Minibinder design against a Betaproteobacteria sulfatase-modifying factor enzyme-like domain

The target is a sulfatase-modifying factor enzyme-like domain-containing protein from Betaproteobacteria.

Target sequence: MRLIDPDVQAYVDSAVPFCVKPLRGGRERPIRVARTLLTCSLAAAVLNEMGAMPETESAYVFVNVHNPARTLHCTGVMHRWACRPDRASHPAWGINWAGAALICRFLGARLPRADEWVAFASNNDPRRVYPWGNDPPSDALANFGEHVGSTTPVGHFPASDLGLCDLAGNLDEWCGDTDTRNPFERVVKGGAWSKDAHHLAIASHRSKWARLGTTTIGLRPVWDD

Starting binder sequence: MSRLINLFYKEVKNFLEEDFADAFKNNPELPQILLEKFEEHFEKFKKLVEEGKVDINDERELRRQFVILFYRVMEEVEKEYKRRRRKR

Predicted starting complex, target first:
């Protein structure tokens, strides 16, 4: 195992087993799903282990280090990733799709496909509108609509019946799928702290330019079983 | 050395192809563009190894090179794809 950081290993080991049931009755597929979005401290640990930063080819192309609100940063000539201590357990944002895919690969993982995301967000129940069921979103259920004004620590809101946290709100989540009209956009799911309630619906479907590292998108690795 | 280079070639190529596989049917130029850009950048990597600037036996260095290759190829594939679309 190349993972020597014990917190990174614990994150990987805590992943939830889940069997995807395709809507059309195809073959069921076992996967493991990360309980939470990748946190800022875990992202920093993985980026350091990856070692991907000669100065002329800075890993800044993976992570938006120019946002003054950034929680994840890389120190100068040392090329050491760190996060704000008060944001260590918050989900990592500012990572573009390529950075998210590479982080997942380093963990032995991948980004979920959109149909897998829908499956684990709904616990294979196509009638479920939100991860908690069909009750309307509220400030007690998810971080959305700017009622908090920023991200929250992963797991602040109630987990789903599978034990998965922040499937709705906090940050949108990169999926592996390309957009059908543009192969350089990737699907995002779940909604974020600044997004309206309709983005929290499991069926909500959006895509974003893969090179964007925004304040509203993070990642949740999955593993093939 | 040739064996390690071949394993690395396959690893990077497979990762790139898997990341775009769902788009190939609706974007028939994409597989060829992807292969062209990957081959161009892999040749640059091989020259760095031949010149002693990259040590393929250094695991941390190979991880760095994987990241560089992946990103550069993805960036150039996007640029070339958009360039060809403008000429249509």
């Amino acid at each position: 195992m190349r993972l020597i950081d014990p917190d990174v290993q614990a994150y990987v080991d805590s992943a939830v087993p889940f069997c995807v049931k395709p809507l059309r009755g195809g073959r069921e597929r076992p996967i493991r799903v990360a309980r939470t979005l990748l946190t800022c401290s875990l992202a920093a640990a993985v980026l350091n282990e990856m070692g991907a930063m000669p100065e002329t080819e800075s890993a800044y192309v993976f992570v938006n280090v120019h946002n003054p609100a950034r929680t994840l940063h890389c120190t100068g000539v040392m090329h050491r990733w760190a996060c704000r201590p008060d944001r260590a357990s918050h989900p990592a944002w500012g990572i573009n799709w390529a950075g998210a895919a590479l982080i997942c690969r380093f963990l032995g993982a991948r980004l979920p496909r959109a149909d897998e995301w829908v499956a684990f967000a709904s616990n294979n129940d196509p009638r479920r509108v939100y991860p908690w069921g069909n009750d309307p979103p509220s400030d007690a259920l998810a971080n959305f609509g700017e009622h908090v004004g920023s991200t929250t620590p992963v797991g602040h809101f109630p987990a789903s019946d599978l034990g998965l946290c922040d499937l709705a709100g906090n940050l949108d989540e990169w999926c592996g799928d390309t957009d059908t009209r543009n192969p350089f956009e990737r699907v995002v799911k779940g909604g974020a702290w600044s997004k309206d309630a309709h983005h929290l619906a499991i069926a909500s479907h959006r895509s974003k330019w893969a090179r964007l590292g925004t304040t509203t998108i993070g990642l949740r690795p999955v593993w093939d079983d | 050395m040739s064996r390690l280079i071949n394993l690395f070639y396959k690893e990077v190529k497979n990762f790139l192809e898997e990341d775009f596989a769902d788009a190939f049917k609706n974007n028939p130029e994409l597989p060829q563009i992807l292969l062209e850009k990957f081959e161009e950048h892999f040749e640059k990597f091989k020259k760095l190894v031949e010149e002693g600037k990259v040590d393929i036996n250094d695991e941390r260095e190979l991880r760095r090179q994987f990241v560089i290759l992946f990103y550069r190829v993805m960036e150039e594939v996007e640029k070339e794809y958009k360039r060809r679309r403008r000429k249509r």

All structures here are predicted, and every statement about binding is computed from their interfaces rather than measured.

Trial 1 makes M74I, E78L and Y81W in binder helix 3, and this form is predicted to perform far worse than the starting design. Originally, M74 lies against target W97, E78 meets target F184 and hydrogen-bonds to W209, and Y81 rests on target P183 and F184. Leucine cannot make that hydrogen bond, but the variant has no reliable pose to show which swap matters.

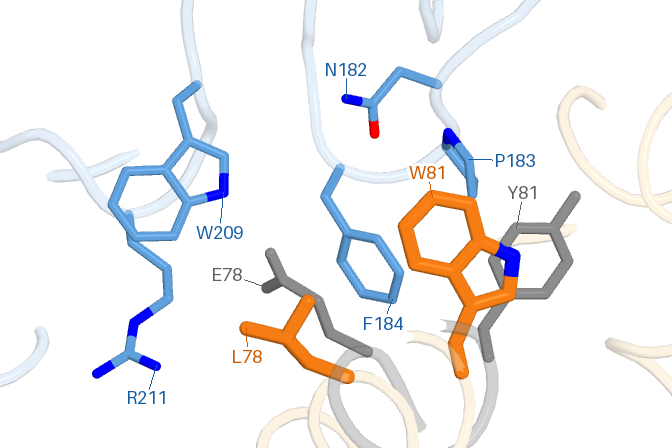
E78L and Y81W near target P183, F184, W209 and R211, with old side chains gray, new ones orange and target residues blue. These views use one predicted model apiece and draw its polar contacts as dashes; the text follows the consensus of the predictions, so the two can differ.

In trial 2, once L62M and M74F are made, the predicted interaction is strengthened. Binder position 62 has no steady target contact either way. M74 reaches only target W97, whereas F74 also meets A98, A210 and R211, so the broad ring probably fills this site more completely. Both swaps are carried into the new running best.

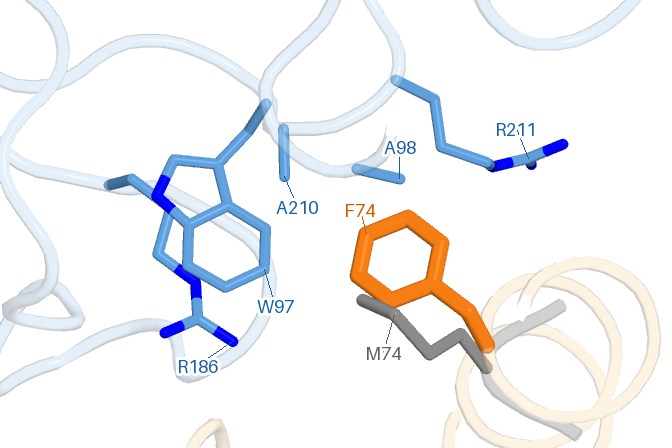
M74F with target W97, A98, A210 and R211.

In trial 3, predicted binding after D19S, F24M and F70Y is stronger. In helix 1, S19 keeps the aspartate's contact with target W97 and its backbone hydrogen bond to target R186, while position 24 stays off the interface. Y70 covers target A98 and L102 as phenylalanine does. Binder F15 gains target L102, but other contacts lapse, and nothing clearly explains the improvement. All three swaps join the running best.

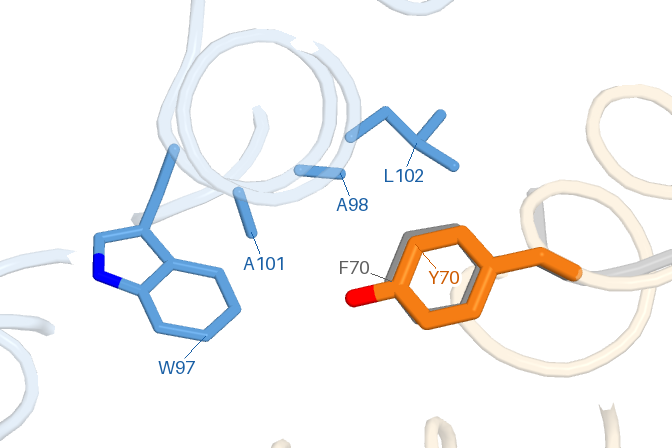
F70Y with target W97, A98, A101 and L102.

Trial 4, combining F15V, R64I and E78I, is predicted to be highly unfavorable for binding. F15 spans target A101, L102 and R105, while the smaller valine reaches only R105. I78 keeps target F184 but loses the glutamate's hydrogen bond to W209 and salt bridge to R211. These losses probably outweigh the closer fit of I64 against target G51.

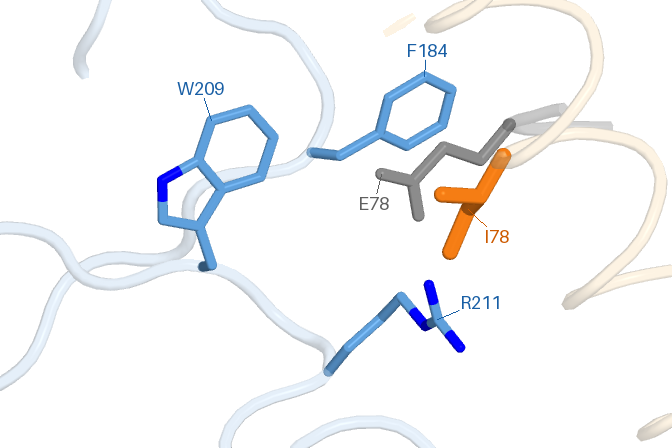
E78I with target F184, W209 and R211.

In trial 5, the D22S and R64D change seems to hurt predicted binding badly. D22 hydrogen-bonds to target T178, and R64 only grazes target M50 and G51. Serine may hold T178 less well, and aspartate may be unwelcome near acidic target E49, but no dependable pose emerges to test either idea.

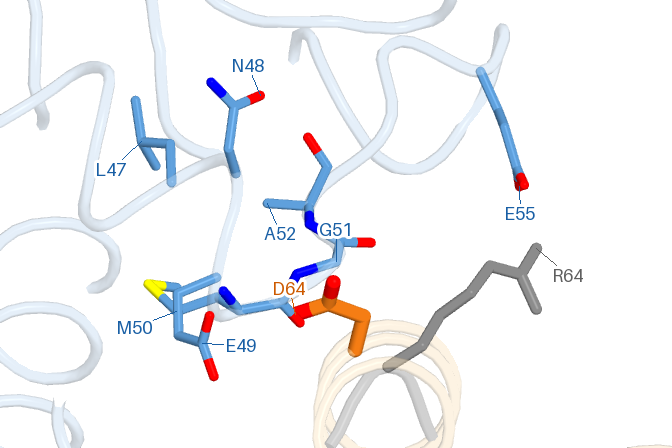
R64D laid onto the earlier design's pose, near target E49, M50 and G51.

Trial 6 makes S19K, L35Y and E78A, a form predicted to perform far worse against the target than the running best. K19 keeps the serine's contacts, and position 35 in helix 2 makes no steady ones. A78 still touches target F184 but gives up W209 and R211, making the missing carboxylate the likeliest cause.

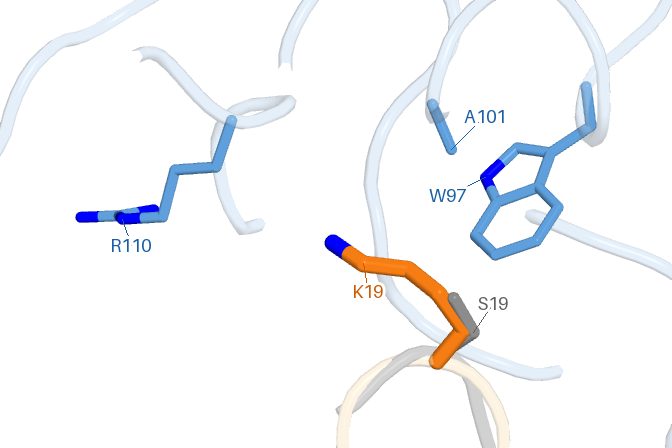
S19K with target W97, A101 and R110.

In trial 7, once R64Q, Y70L and F74Y are made, the modelled interaction is severely undermined. Position 64 remains peripheral. L70 keeps target L102 but loses A98, and Y74 keeps target W97 and A98 but loses A210 and R211. Binder D22 also releases target T178. Leucine may cover too little surface, and the added hydroxyl at 74 may not fit.

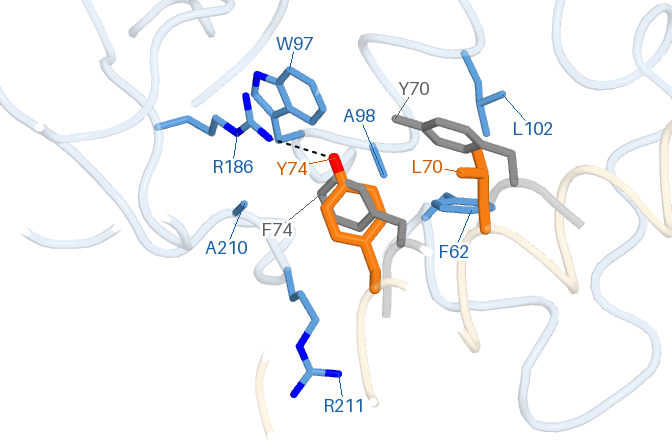
F74Y and Y70L with target W97, A98, L102, A210 and R211.

In trial 8, predicted binding after V67S, Y70F and R85Q is about the same, so the running best stays. V67 touches target M50, F62 and L102, and serine retains only F62. F70 matches the tyrosine's contacts, and position 85 is off the interface. Position 67 and the hydroxyl at 70 appear dispensable, though new salt bridges from binder E11 and D22 to target R105 and R113 could mask a cost.

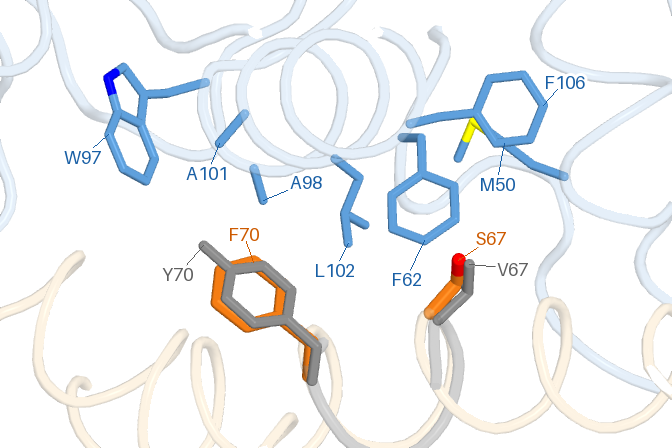
V67S and Y70F with target M50, F62, A98 and L102.

Trial 9, pairing F15Q with R63I, is predicted to be very unfavorable for binding. Like valine, Q15 keeps target R105 but loses A101 and L102, suggesting that this nonpolar patch needs a large hydrophobic partner. I63 trades the arginine's hydrogen bond to the target E49 backbone, and its contact with F106, for contact with M50. Either swap could be responsible.

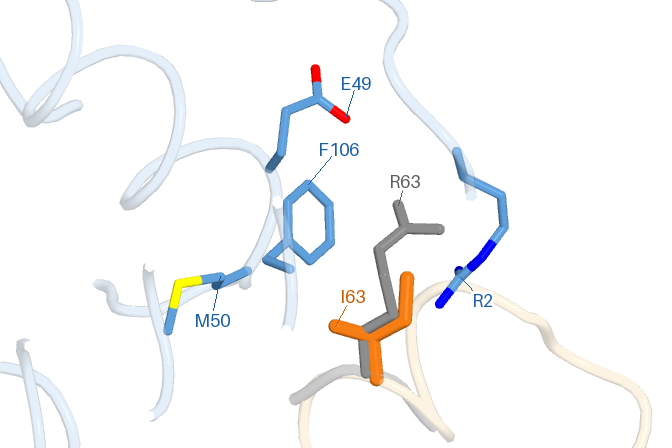
R63I with target E49, M50 and F106.

In trial 10, the Y70R and E78Q change seems to hurt greatly, according to the prediction. Arginine puts a charge where Y70 covers nonpolar target A98 and L102, and glutamine removes the charge that pairs E78 with target R211. Both are plausible costs, although the variant's pose is too uncertain to read.

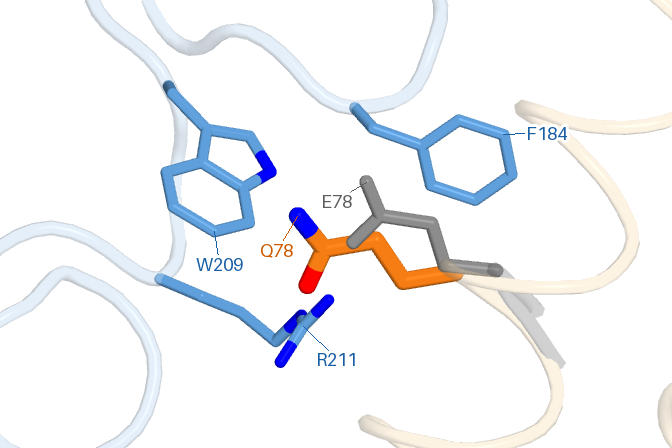
E78Q laid onto the earlier design's pose, near target F184, W209 and R211.

Trial 11 makes D22Y, E78Q and K82R, and this form is expected to perform far worse than the running best. The binder adopts a different pose, in which neither Y22 nor Q78 holds the target. Position 82, previously just brushing target W209, forms a salt bridge with target E57. That bridge apparently cannot replace the polar anchors at target T178, W209 and R211.

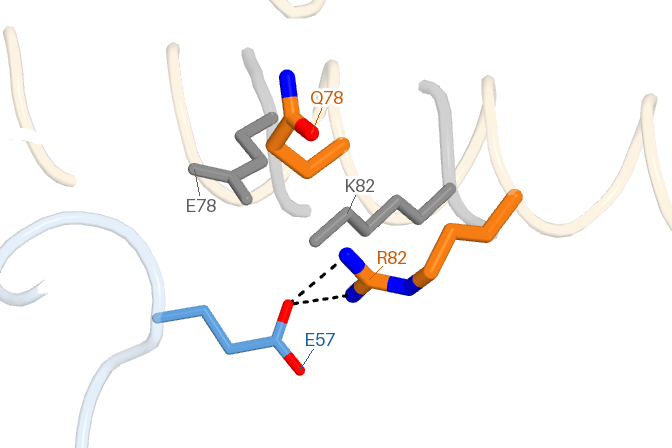
E78Q and K82R with target E57, the old binder laid onto the new pose.

In trial 12, once V67A and E78W are made, the predicted interaction is undermined. A67 only skims target F62 and L102. W78 lies against target F184 and W209, but without the glutamate's hydrogen bond or salt bridge. Since serine at 67 is tolerated in trial 8, E78W is the likelier cause, with aromatic packing an incomplete substitute for polar bonds.

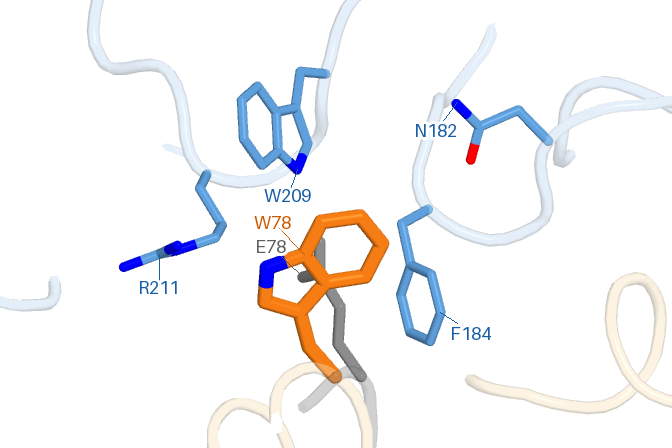
E78W with target F184, W209 and R211.

In trial 13, predicted binding after S19Q, R64L and R72D is far weaker. Q19 keeps the serine's contacts, and L64 stays marginal. D72 loses the arginine's salt bridge to target E57 and may repel that acid. Binder F74 also loses target A210 and R211, and E78 its hydrogen bond to W209, so the damage may be indirect.

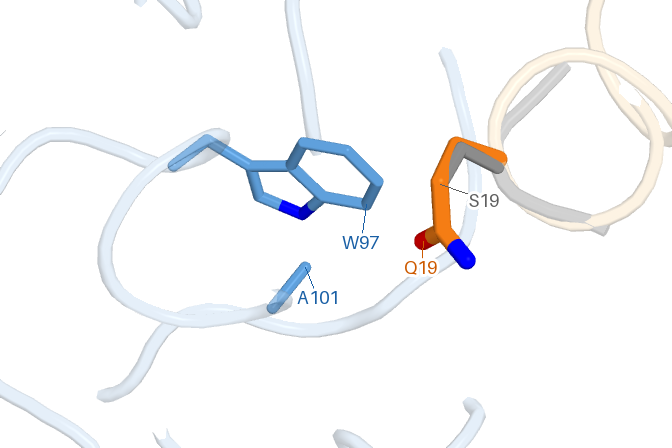
S19Q with target W97 and A101.

Trial 14, with A23H and R60K, is predicted to be unfavorable for binding. A23 touches target P183, and histidine adds contact with T178 and a hydrogen bond to the P183 backbone. K60 loses the arginine's hydrogen bond to the target N48 backbone. Binder N27 and F74 lose target P183 and A210, respectively, hinting that the bulkier histidine displaces the binder.

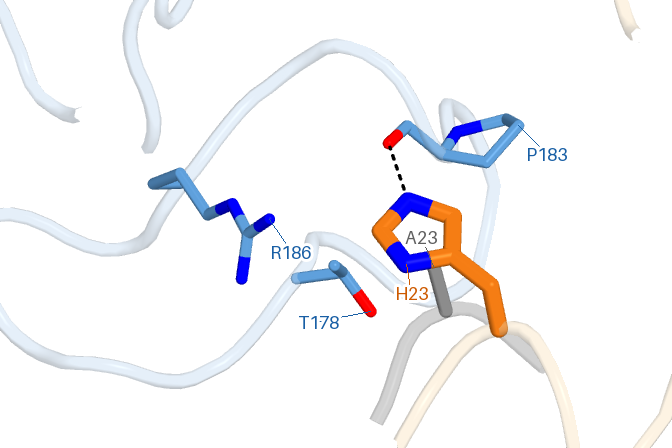
A23H with target T178, P183 and R186.

In trial 15, the R60K, Y70P and F74V change seems to hurt predicted binding severely. None of the new residues holds the target steadily, so the aromatic contacts with target W97, A98 and L102 at these positions vanish. Proline probably distorts helix 3, and valine is likely too short to replace the ring.

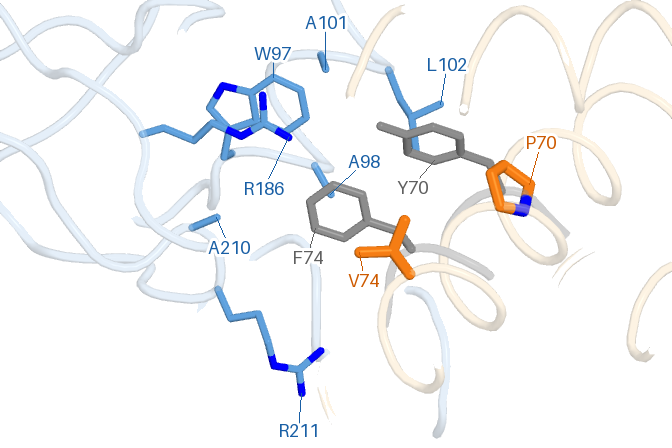
F74V and Y70P with target W97, A98, L102, A210 and R211.

Trial 16 makes R60K and R88K, a form predicted to perform on a par with the running best, which is retained. K60 only brushes target N48, and position 88 stays off the interface. The R72 salt bridge to target E57 also lapses, so neither it nor the R60 hydrogen bond looks essential. This points to A23H as the cost in trial 14.

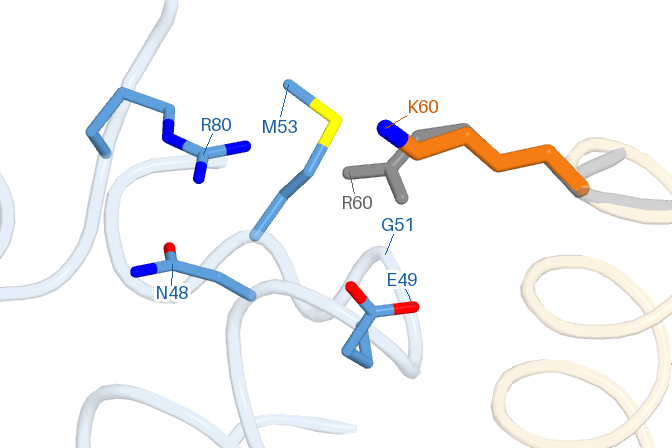
R60K with target N48, E49 and G51.

The best design overall comes from trial 3 and carries D19S, F24M, L62M, F70Y and M74F. It has a confidently modelled interface and is predicted to bind far better than the start.

Final binder sequence: MSRLINLFYKEVKNFLEESFADAMKNNPELPQILLEKFEEHFEKFKKLVEEGKVDINDEREMRRQFVILYYRVFEEVEKEYKRRRRKR

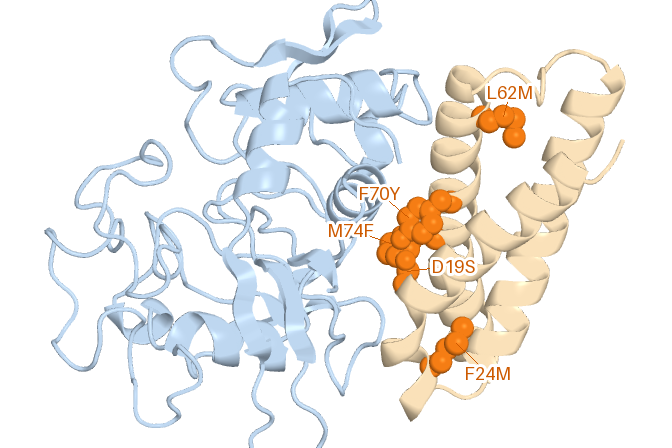
The final complex, with the target pale blue, the binder pale orange and side chains that differ from the start as orange spheres.

The predictions favor aromatic binder residues over the target's helical face: phenylalanine at 15 against A101, L102 and R105, tyrosine or phenylalanine at 70 against A98 and L102, and phenylalanine at 74 between W97 and A210. Binder F66 and Y71, never varied, extend this surface. They also favor glutamate at 78, bonding to target W209 and R211, and keeping binder D22 by target T178, R63 by target E49, Y81 on target F184 and a small residue at 23. Binder positions 60 and 67 appear more forgiving.

The predictions argue against nonaromatic residues at 15, 70 or 74, tyrosine at 74, an acid at 72 and any tested replacement for E78. Because every trial combines swaps, these preferences remain inferences, best supported where losses recur, as at 15 and 78.